Tuning a nanobody against a PepSY domain-containing protein

The chemical problem here is a mixed surface. The site on this PepSY domain-containing protein spreads over helix, strand and loop, with charged, polar and greasy side chains close together. A nanobody has to cover the greasy parts while finding a partner for any polar group it takes away from water.

Target sequence: MKKIMMMACALALIGAPVMAQNRNCAPRDAVVERLQSKYAEAVHARGLAANGTMLEVWGSNESGSWTVTITTPQGLTCLVASGQSFEDVEPEPIVNEGDPT

Starting nanobody: QVKLQQSGGGLVQPGGSLRLSCAASESIISYYDVGWYRQAPGNQRELVATIMPLGRTNYADSVKGRFTISRDNAKNTVYLQMNNLEPGDTAVYYCNLEPLFKSEGEDNYWGQGTQVTVSS

Folding the sequences together gives this model.
């Protein structure tokens, strides 16, 4: 479904003369500094994909802003989504109908 | 070096509309934090609206519902649509591009300013 976005990100990582496509990506330290210093966002969730990329969800409960990043095994981090109304969600207990209690 | 060229200001009656434009000399607007600021005589420069690379927008309370920031990546241009203008909107408007990530000496870019005057 998002193959075009993923394809563009992958193409931009190879060092072609990509003026606009690579600017959503930077070394992880630069991305972290931007998210923390400008947006006051911190990591709220993290997952590792099968291809070795790491997905992170950054958010601020104070401002409500959020950003989703992916980081390649080589340490390049790209912004893939951003928005407002960030909310931490507590896991709900699983309730099974017919539980014999 | 990125240059910003502003246009679209002028004199308008209360209730009127104007559209400000800010064209960058390079194809990079979609990857910067873009802001519109304004400064009236004797006042500090204030933030009006922002749009970040992935499209998240934010507006000053005084302009919410009346102003819309947008961009056209193909034209490398940012817009501020101003509707239902009031005399209090009279100011010089500046566009600003801030690099999304700090890298080797890159600074903010500012447009030259565009006067907007709302008066009967």
């Amino acid at each position: 479904m998002k193959k075009i976005m993923m394809m563009a990100c992958a193409l931009a990582l190879i060092g072609a003369p990509v003026m606009a496509q690579n600017r959503n990506c930077a070394p992880r330290d630069a991305v972290v500094e931007r998210l923390q210093s400008k947006y006051a966002e911190a990591v709220h969730a993290r997952g590792l994909a099968a291809n070795g990329t790491m997905l992170e969800v950054w958010g601020s409960n104070e401002s409500g802003s959020w950003t989703v990043t992916i980081t390649t095994p080589q340490g390049l981090t790209c912004l893939v989504a951003s928005g407002q109304s960030f909310e931490d969600v507590e896991p709900e207990p699983i309730v099974n109908e017919g539980d014999p209690t | 070096q990125v240059k910003l060229q502003q246009s679209g200001g002028g004199l308008v009656q209360p209730g009127g509309s104007l559209r400000l434009s800010c064209a960058a000399s390079e194809s990079i607007i979609s990857y910067y934090d873009v802001g519109w600021y304004r400064q009236a005589p004797g006042n500090q420069r204030e933030l009006v609206a922002t749009i970040m690379p992935l499209g998240r927008t934010n507006y000053a309370d005084s302009v919410k519902g009346r102003f819309t920031i947008s961009r056209d990546n193909a034209k490398n241009t940012v817009y501020l649509q101003m509707n239902n203008l009031e005399p209090g909107d009279t100011a010089v408007y500046y566009c600003n591009l801030e690099p999304l990530f700090k890298s080797e000496g890159e600074d903010n870019y500012w447009g030259q300013g565009t006067q907007v005057t709302v008066s009967s």

All structures and binding outcomes below come from computation, not experiment. Numbering runs sequentially along each chain, with no antibody scheme. Mutations are always in the nanobody, and each design is built on and compared with the template, meaning the best design so far. The first template is the starting sequence, which cannot be placed on the target with confidence.

Design 1. For I28Y+Y31W+F101M, predicted affinity falls relative to the template. CDR1 gains aromatic bulk at two positions, while CDR3 trades a ring for a flexible thioether. Neither version docks convincingly, so there are no contacts to explain the drop.

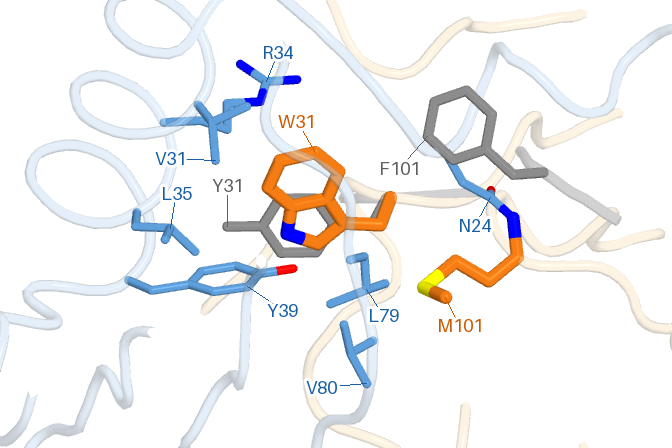
F101M and Y31W near target N24, V31, R34 and L79, with the old binder overlaid on the new model, old side chains in gray, new ones in orange and target residues in blue. Dashes in these pictures mark polar contacts in a single prediction; the text goes by what most predictions agree on, which may be fewer bonds.

Design 2. With the template as the baseline, Y32T+R56D lowers the computed affinity. It shrinks a CDR1 aromatic and reverses a CDR2 charge. The binding mode stays uncertain, and the two effects cannot be separated.

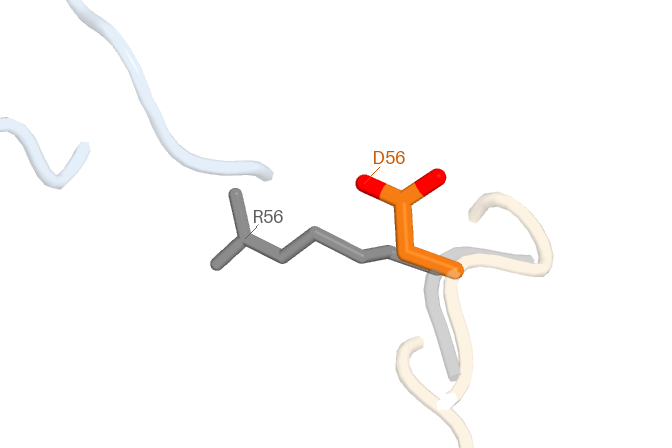
R56D, with the old binder overlaid on the new model and no target residue near enough to draw.

Design 3. The Y32V variant is a weaker predicted binder than the template. Valine removes both the ring and the hydroxyl of this CDR1 tyrosine. Since the mutation comes alone, tyrosine seems the better fit, though no reliable complex shows why.

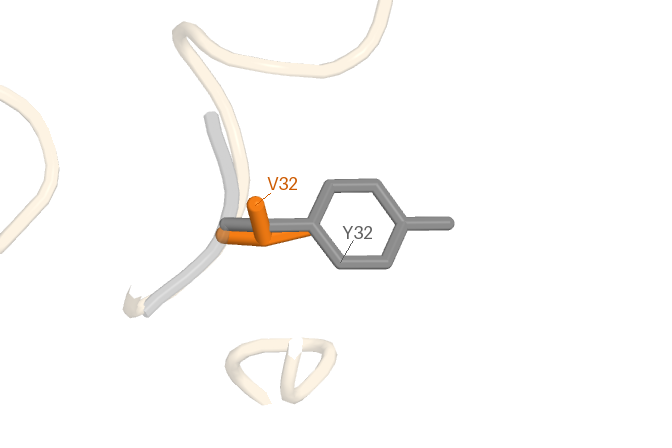
Y32V, with the old binder overlaid on the new model and no target residue within drawing range.

Design 4. F101H yields a binder that is expected to grip the target less firmly than the template. Histidine keeps a ring in CDR3, but a smaller and more polar one. That may reflect a need for hydrophobic surface, although the placement is too uncertain to check.

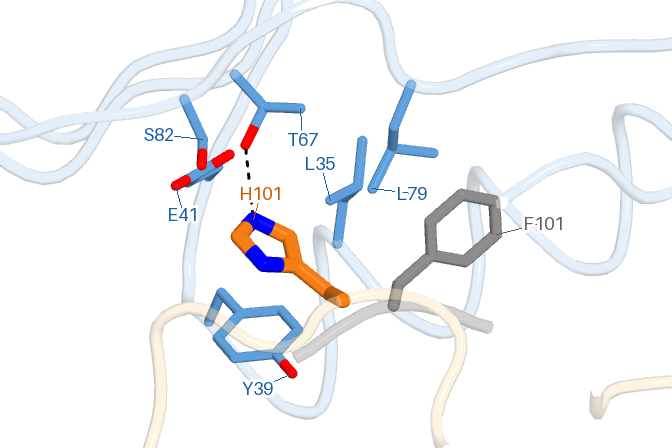
F101H near target L35, Y39, L79 and S82, with the old binder overlaid on the new model.

Design 5. D33S+R56P makes the binder less sticky toward the target in the model. It removes an acid from CDR1 and a base from CDR2, where proline also restricts the backbone. No trustworthy interface emerges to say which matters.

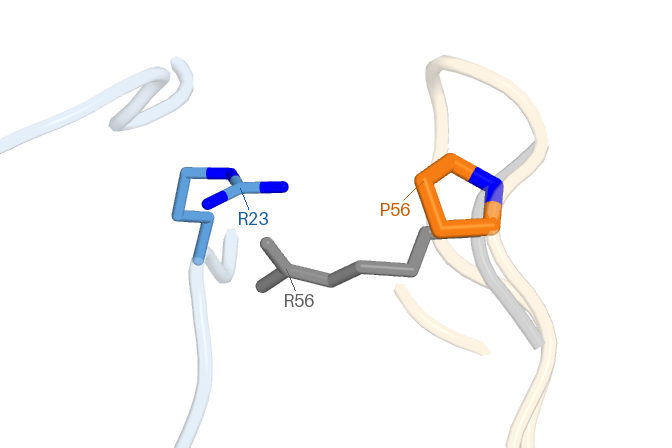
R56P near target R23, with the old binder overlaid on the new model.

Design 6. For Y31F+P53L+L100I, computed affinity drops below the template's. CDR1 loses a hydroxyl, CDR2 loses a rigid proline, and the branch point of a CDR3 side chain moves toward the backbone. The complex remains undefined, leaving the cause open.

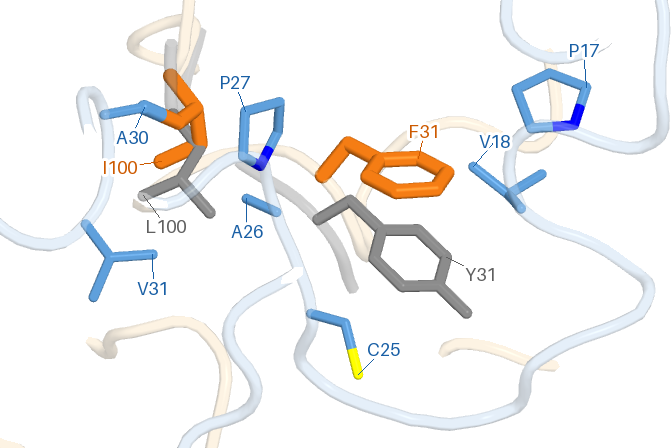
L100I and Y31F near target C25, A26, A30 and V31, with the old binder overlaid on the new model.

Design 7. Against the template, I28D+R56L+F101R lowers predicted affinity. Hydrophobic residues in CDR1 and CDR3 become charged, and a charged one in CDR2 becomes hydrophobic. Again there are no dependable contacts to read, and the starting sequence remains the template.

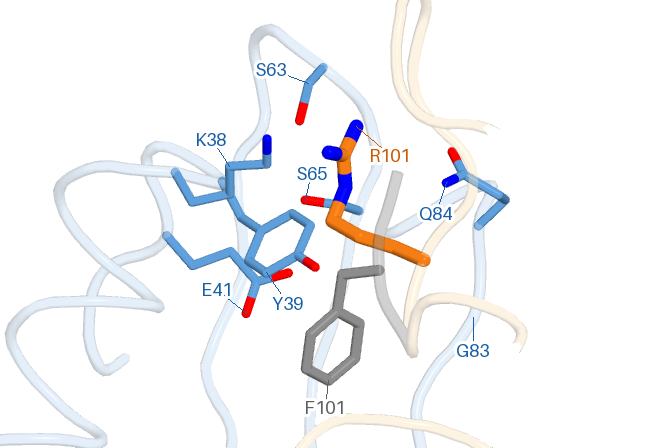
F101R near target K38, Y39, E41 and Q84, with the old binder overlaid on the new model.

Design 8. The M52D variant is a stronger predicted binder than the template, and it settles into a well-defined complex. D52, in CDR2, hydrogen-bonds to S82 on a target strand. A short carboxylate is a good acceptor for a serine hydroxyl, and its charge plausibly suits a site carrying the target's R34 and K38. Elsewhere in this complex, the binder's R56 pairs with target E41, and its F101 lies against a largely hydrophobic patch. M52D is carried forward.

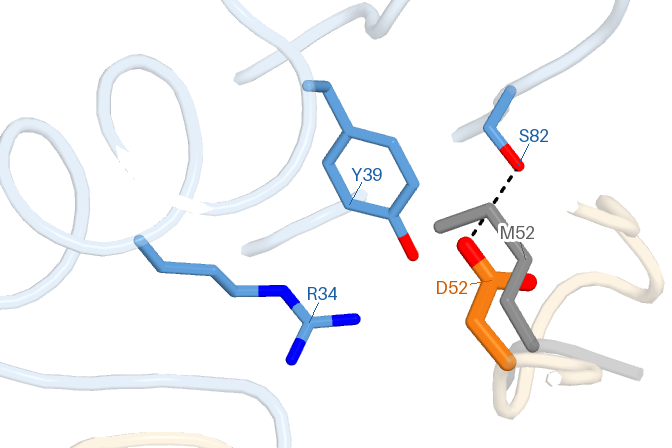
M52D with target R34, Y39 and S82.

Design 9. D52R yields a binder predicted to grip far less firmly than the new template. The hydrogen bond to target S82 disappears along with the defined binding mode. Arginine is much longer than aspartate and opposite in charge, so crowding and repulsion from target R34 and K38 are both plausible causes.

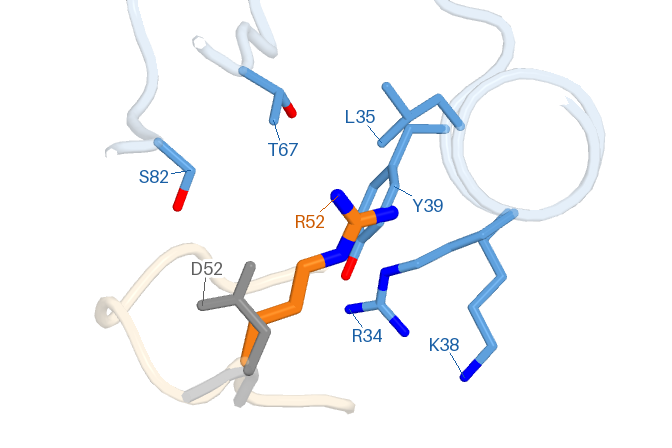
D52R near target R34, K38, Y39 and S82, with the variant overlaid on the template's model.

Design 10. L100P+F101I+E106N leaves the binder less sticky than the template, by prediction. All three are CDR3 contact positions. In the template, L100 rests against target N24 and hydrogen-bonds through its backbone to R34, and E106 forms a salt bridge with target R23. F101 covers the target's N24, C25, A26, A30, V31, R34 and L79, a patch where strand meets helix. Proline constrains the backbone, isoleucine lacks a flat face, and asparagine has no charge. Any of these could explain why the variant no longer docks reliably.

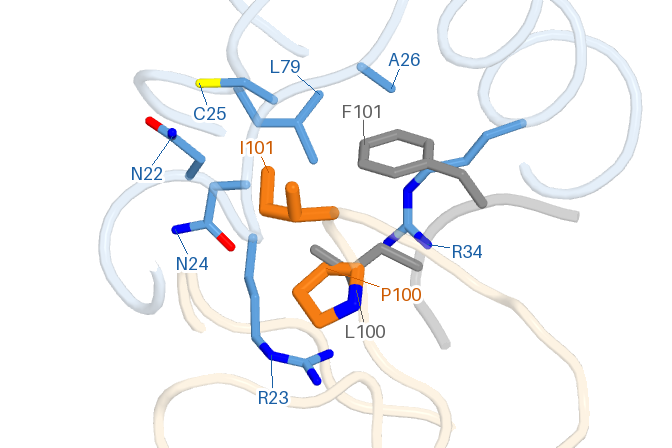
F101I and L100P near target N24, C25, A26, R34 and L79, with the variant overlaid on the template's model.

Design 11. For P53S+F101L, predicted affinity falls sharply relative to the template, and the placement becomes uncertain. P53 only grazes target N24 and R34, but its ring may hold CDR2 in shape next to D52. Leucine at 101 is still greasy, yet probably covers the patch less well than phenylalanine. This design cannot divide the loss between them.

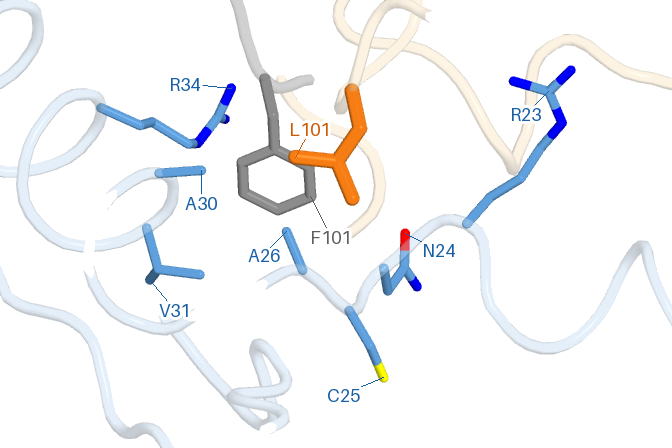
F101L near target N24, A26, A30, V31 and R34, with the variant overlaid on the template's model.

Design 12. With the template as the baseline, R56K+F101L lowers the modelled affinity. The template's R56 lies against target Y39 and S82, forms a salt bridge with E41, and hydrogen-bonds to T67 and the backbone of W66. Lysine keeps the charge but changes the shape of the tip, while leucine again removes the ring at 101. The variant has no dependable binding mode to show what either does.

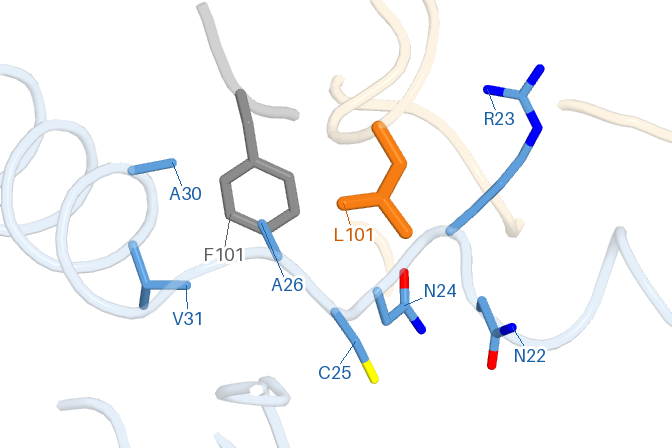
F101L near target N24, C25, A26, A30 and V31, with the variant overlaid on the template's model.

Design 13. The Y32D+D52I variant is computed to be a weaker binder than the template, and its complex is ill-defined. In the template, Y32 hydrogen-bonds to target R23 and D52 to target S82. Aspartate may be too short to stand in for the tyrosine, and an isoleucine side chain cannot hydrogen-bond at all. Either could account for the loss.

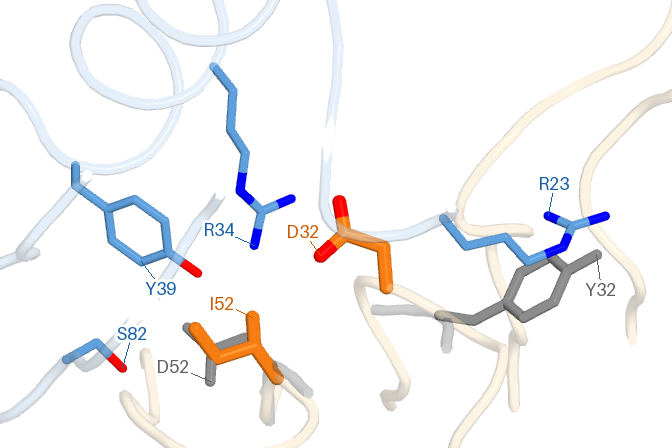
Y32D and D52I near target R23, R34, Y39 and S82, with the variant overlaid on the template's model.

Design 14. R56K alone yields a binder expected to grip more firmly than the template. K56 keeps the arginine's contacts with target Y39, E41, W66, T67 and S82, adds a hydrogen bond to S65, and also lies along G83 and Q84. A compact ammonium tip seems to fit this cluster of acceptors better than a broad, flat guanidinium. The result also points to F101L as the liability in design 12. R56K joins M52D in the template.

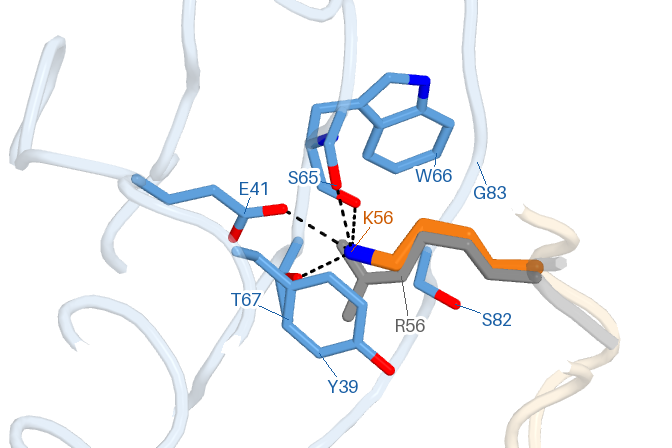
R56K with target Y39, E41, S65, W66, T67 and S82.

Design 15. S30R makes the binder much less sticky than the template in the model. S30, in CDR1, has no persistent contact with the target, yet the arginine variant loses its defined placement. The contacts do not explain this.

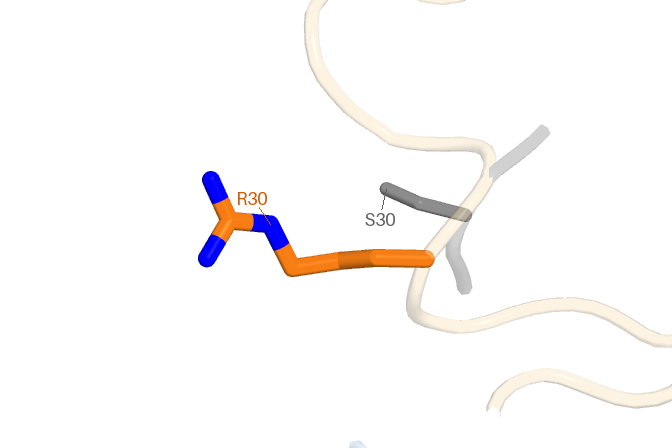
S30R, with no target residue close enough to be shown.

Design 16. For D52Y, predicted affinity falls steeply relative to the template. The bond to target S82 is gone and the docking becomes unreliable. Tyrosine can hydrogen-bond, but its hydroxyl sits at the far end of a large ring. Methionine, arginine and tyrosine have each fared worse than aspartate here, as has isoleucine in a pair, which suggests that the position needs a short side chain, a negative charge or both.

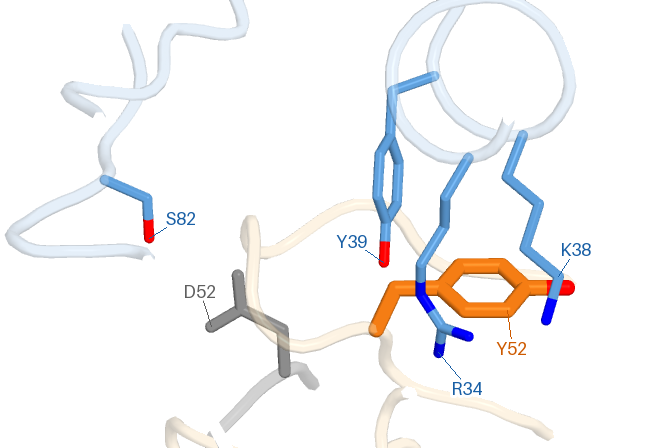
D52Y near target R34, K38, Y39 and S82.

Design 17. Against the template, T57D+F101W raises predicted affinity. Position 57, in CDR2, hydrogen-bonds to target Q84 through its backbone both before and after, so the new acid shows no new contact. W101 covers the same patch as phenylalanine and adds a hydrogen bond to the backbone of target R23. A larger ring with its own donor is an appealing explanation, but the mutations come together and neither can claim the gain. Both enter the template.

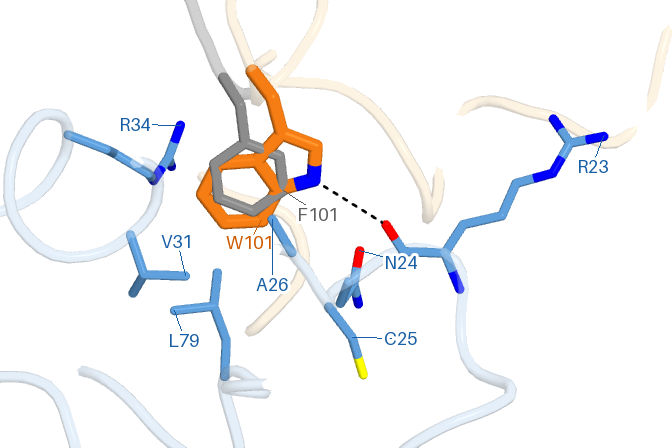
F101W with target R23, N24, C25, A26, V31, R34 and L79.

Design 18. The I28S+S30R+Y31R variant is a stronger predicted binder than the template. Position 28 makes no lasting target contact as either residue. S30 only brushes target N24 in this template, whereas R30 forms a backbone hydrogen bond to it. Y31 leans on target R23, whereas R31 hydrogen-bonds to N24. CDR1 thus appears to regroup around that asparagine, even as W101 loses its bond to the R23 backbone. S30R alone was strongly unfavorable on an earlier template, so its effect probably depends on the other mutations present. All three are kept.

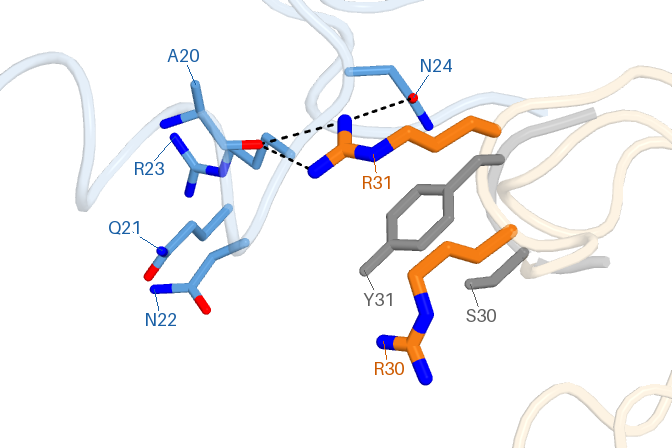
Y31R and S30R with target Q21, N22, R23 and N24.

Design 19. K56R+D57T+W101F yields a binder predicted to grip far less firmly than the template. These mutations restore three starting residues. R56 keeps the salt bridge to target E41, but lacks the bond to S65 and sits near the like charge of target R34. T57 retains the backbone bond to Q84, while F101 misses target C25 and A30, which tryptophan reaches. The changes at 56 and 101 fit the earlier results, though their shares of the loss are unknown. The template stays as it is.

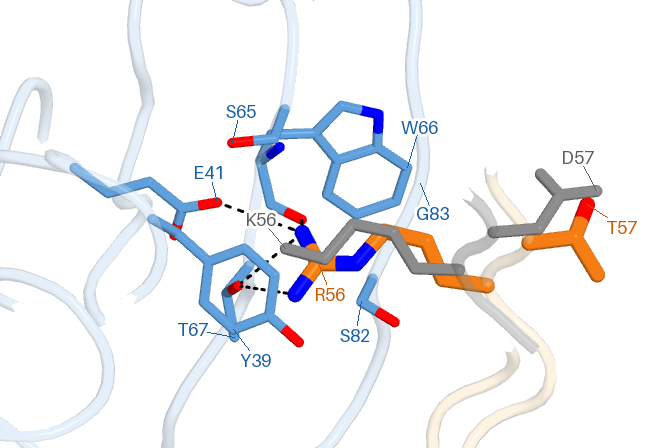
K56R and D57T with target Y39, E41, S65, W66, T67 and S82.

The best design overall is design 18, which carries I28S+S30R+Y31R+M52D+R56K+T57D+F101W. Its predicted binding is far better than that of the start, and its interface is modelled with confidence.

Final nanobody: QVKLQQSGGGLVQPGGSLRLSCAASESSIRRYDVGWYRQAPGNQRELVATIDPLGKDNYADSVKGRFTISRDNAKNTVYLQMNNLEPGDTAVYYCNLEPLWKSEGEDNYWGQGTQVTVSS

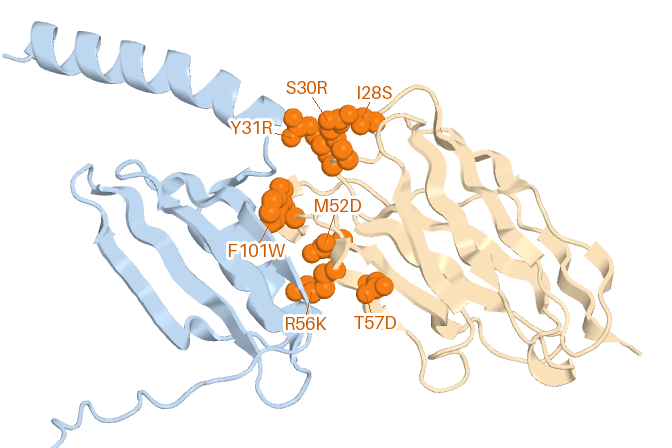
The whole final complex, with the target in pale blue, the binder in pale orange and side chains that differ from the start as orange spheres.

So what does this target want? In CDR2, the predictions favor a short acid at 52 for target S82 and a lysine at 56 for the polar cluster of target E41, S65, T67 and the W66 backbone. These are the best-supported choices, since each wins as a single mutation. Alongside them, the binder's L54 covers the target strand from L79 to S82, while N58 and the backbone of D57 bond to target Q84.

In CDR3, the predictions favor a large aromatic at 101, with tryptophan in the best design, spread over the patch around target A26, V31 and L79. The binder's L100 and K102 flank it, against target R34 and E33 respectively. Acids meet the basic face of the target helix, with the binder's D33 pairing with R34 and K38 and its E98 with K38, though neither is tested alone. In CDR1, the favored arrangement bonds to target N24 through R31 and the backbone of R30.

The predictions argue against bulky or positive residues at 52, smaller or non-aromatic ones at 101, and removing the tyrosine at 32. They also argue against adding arginine at 30 without the changes that accompany it in the best design.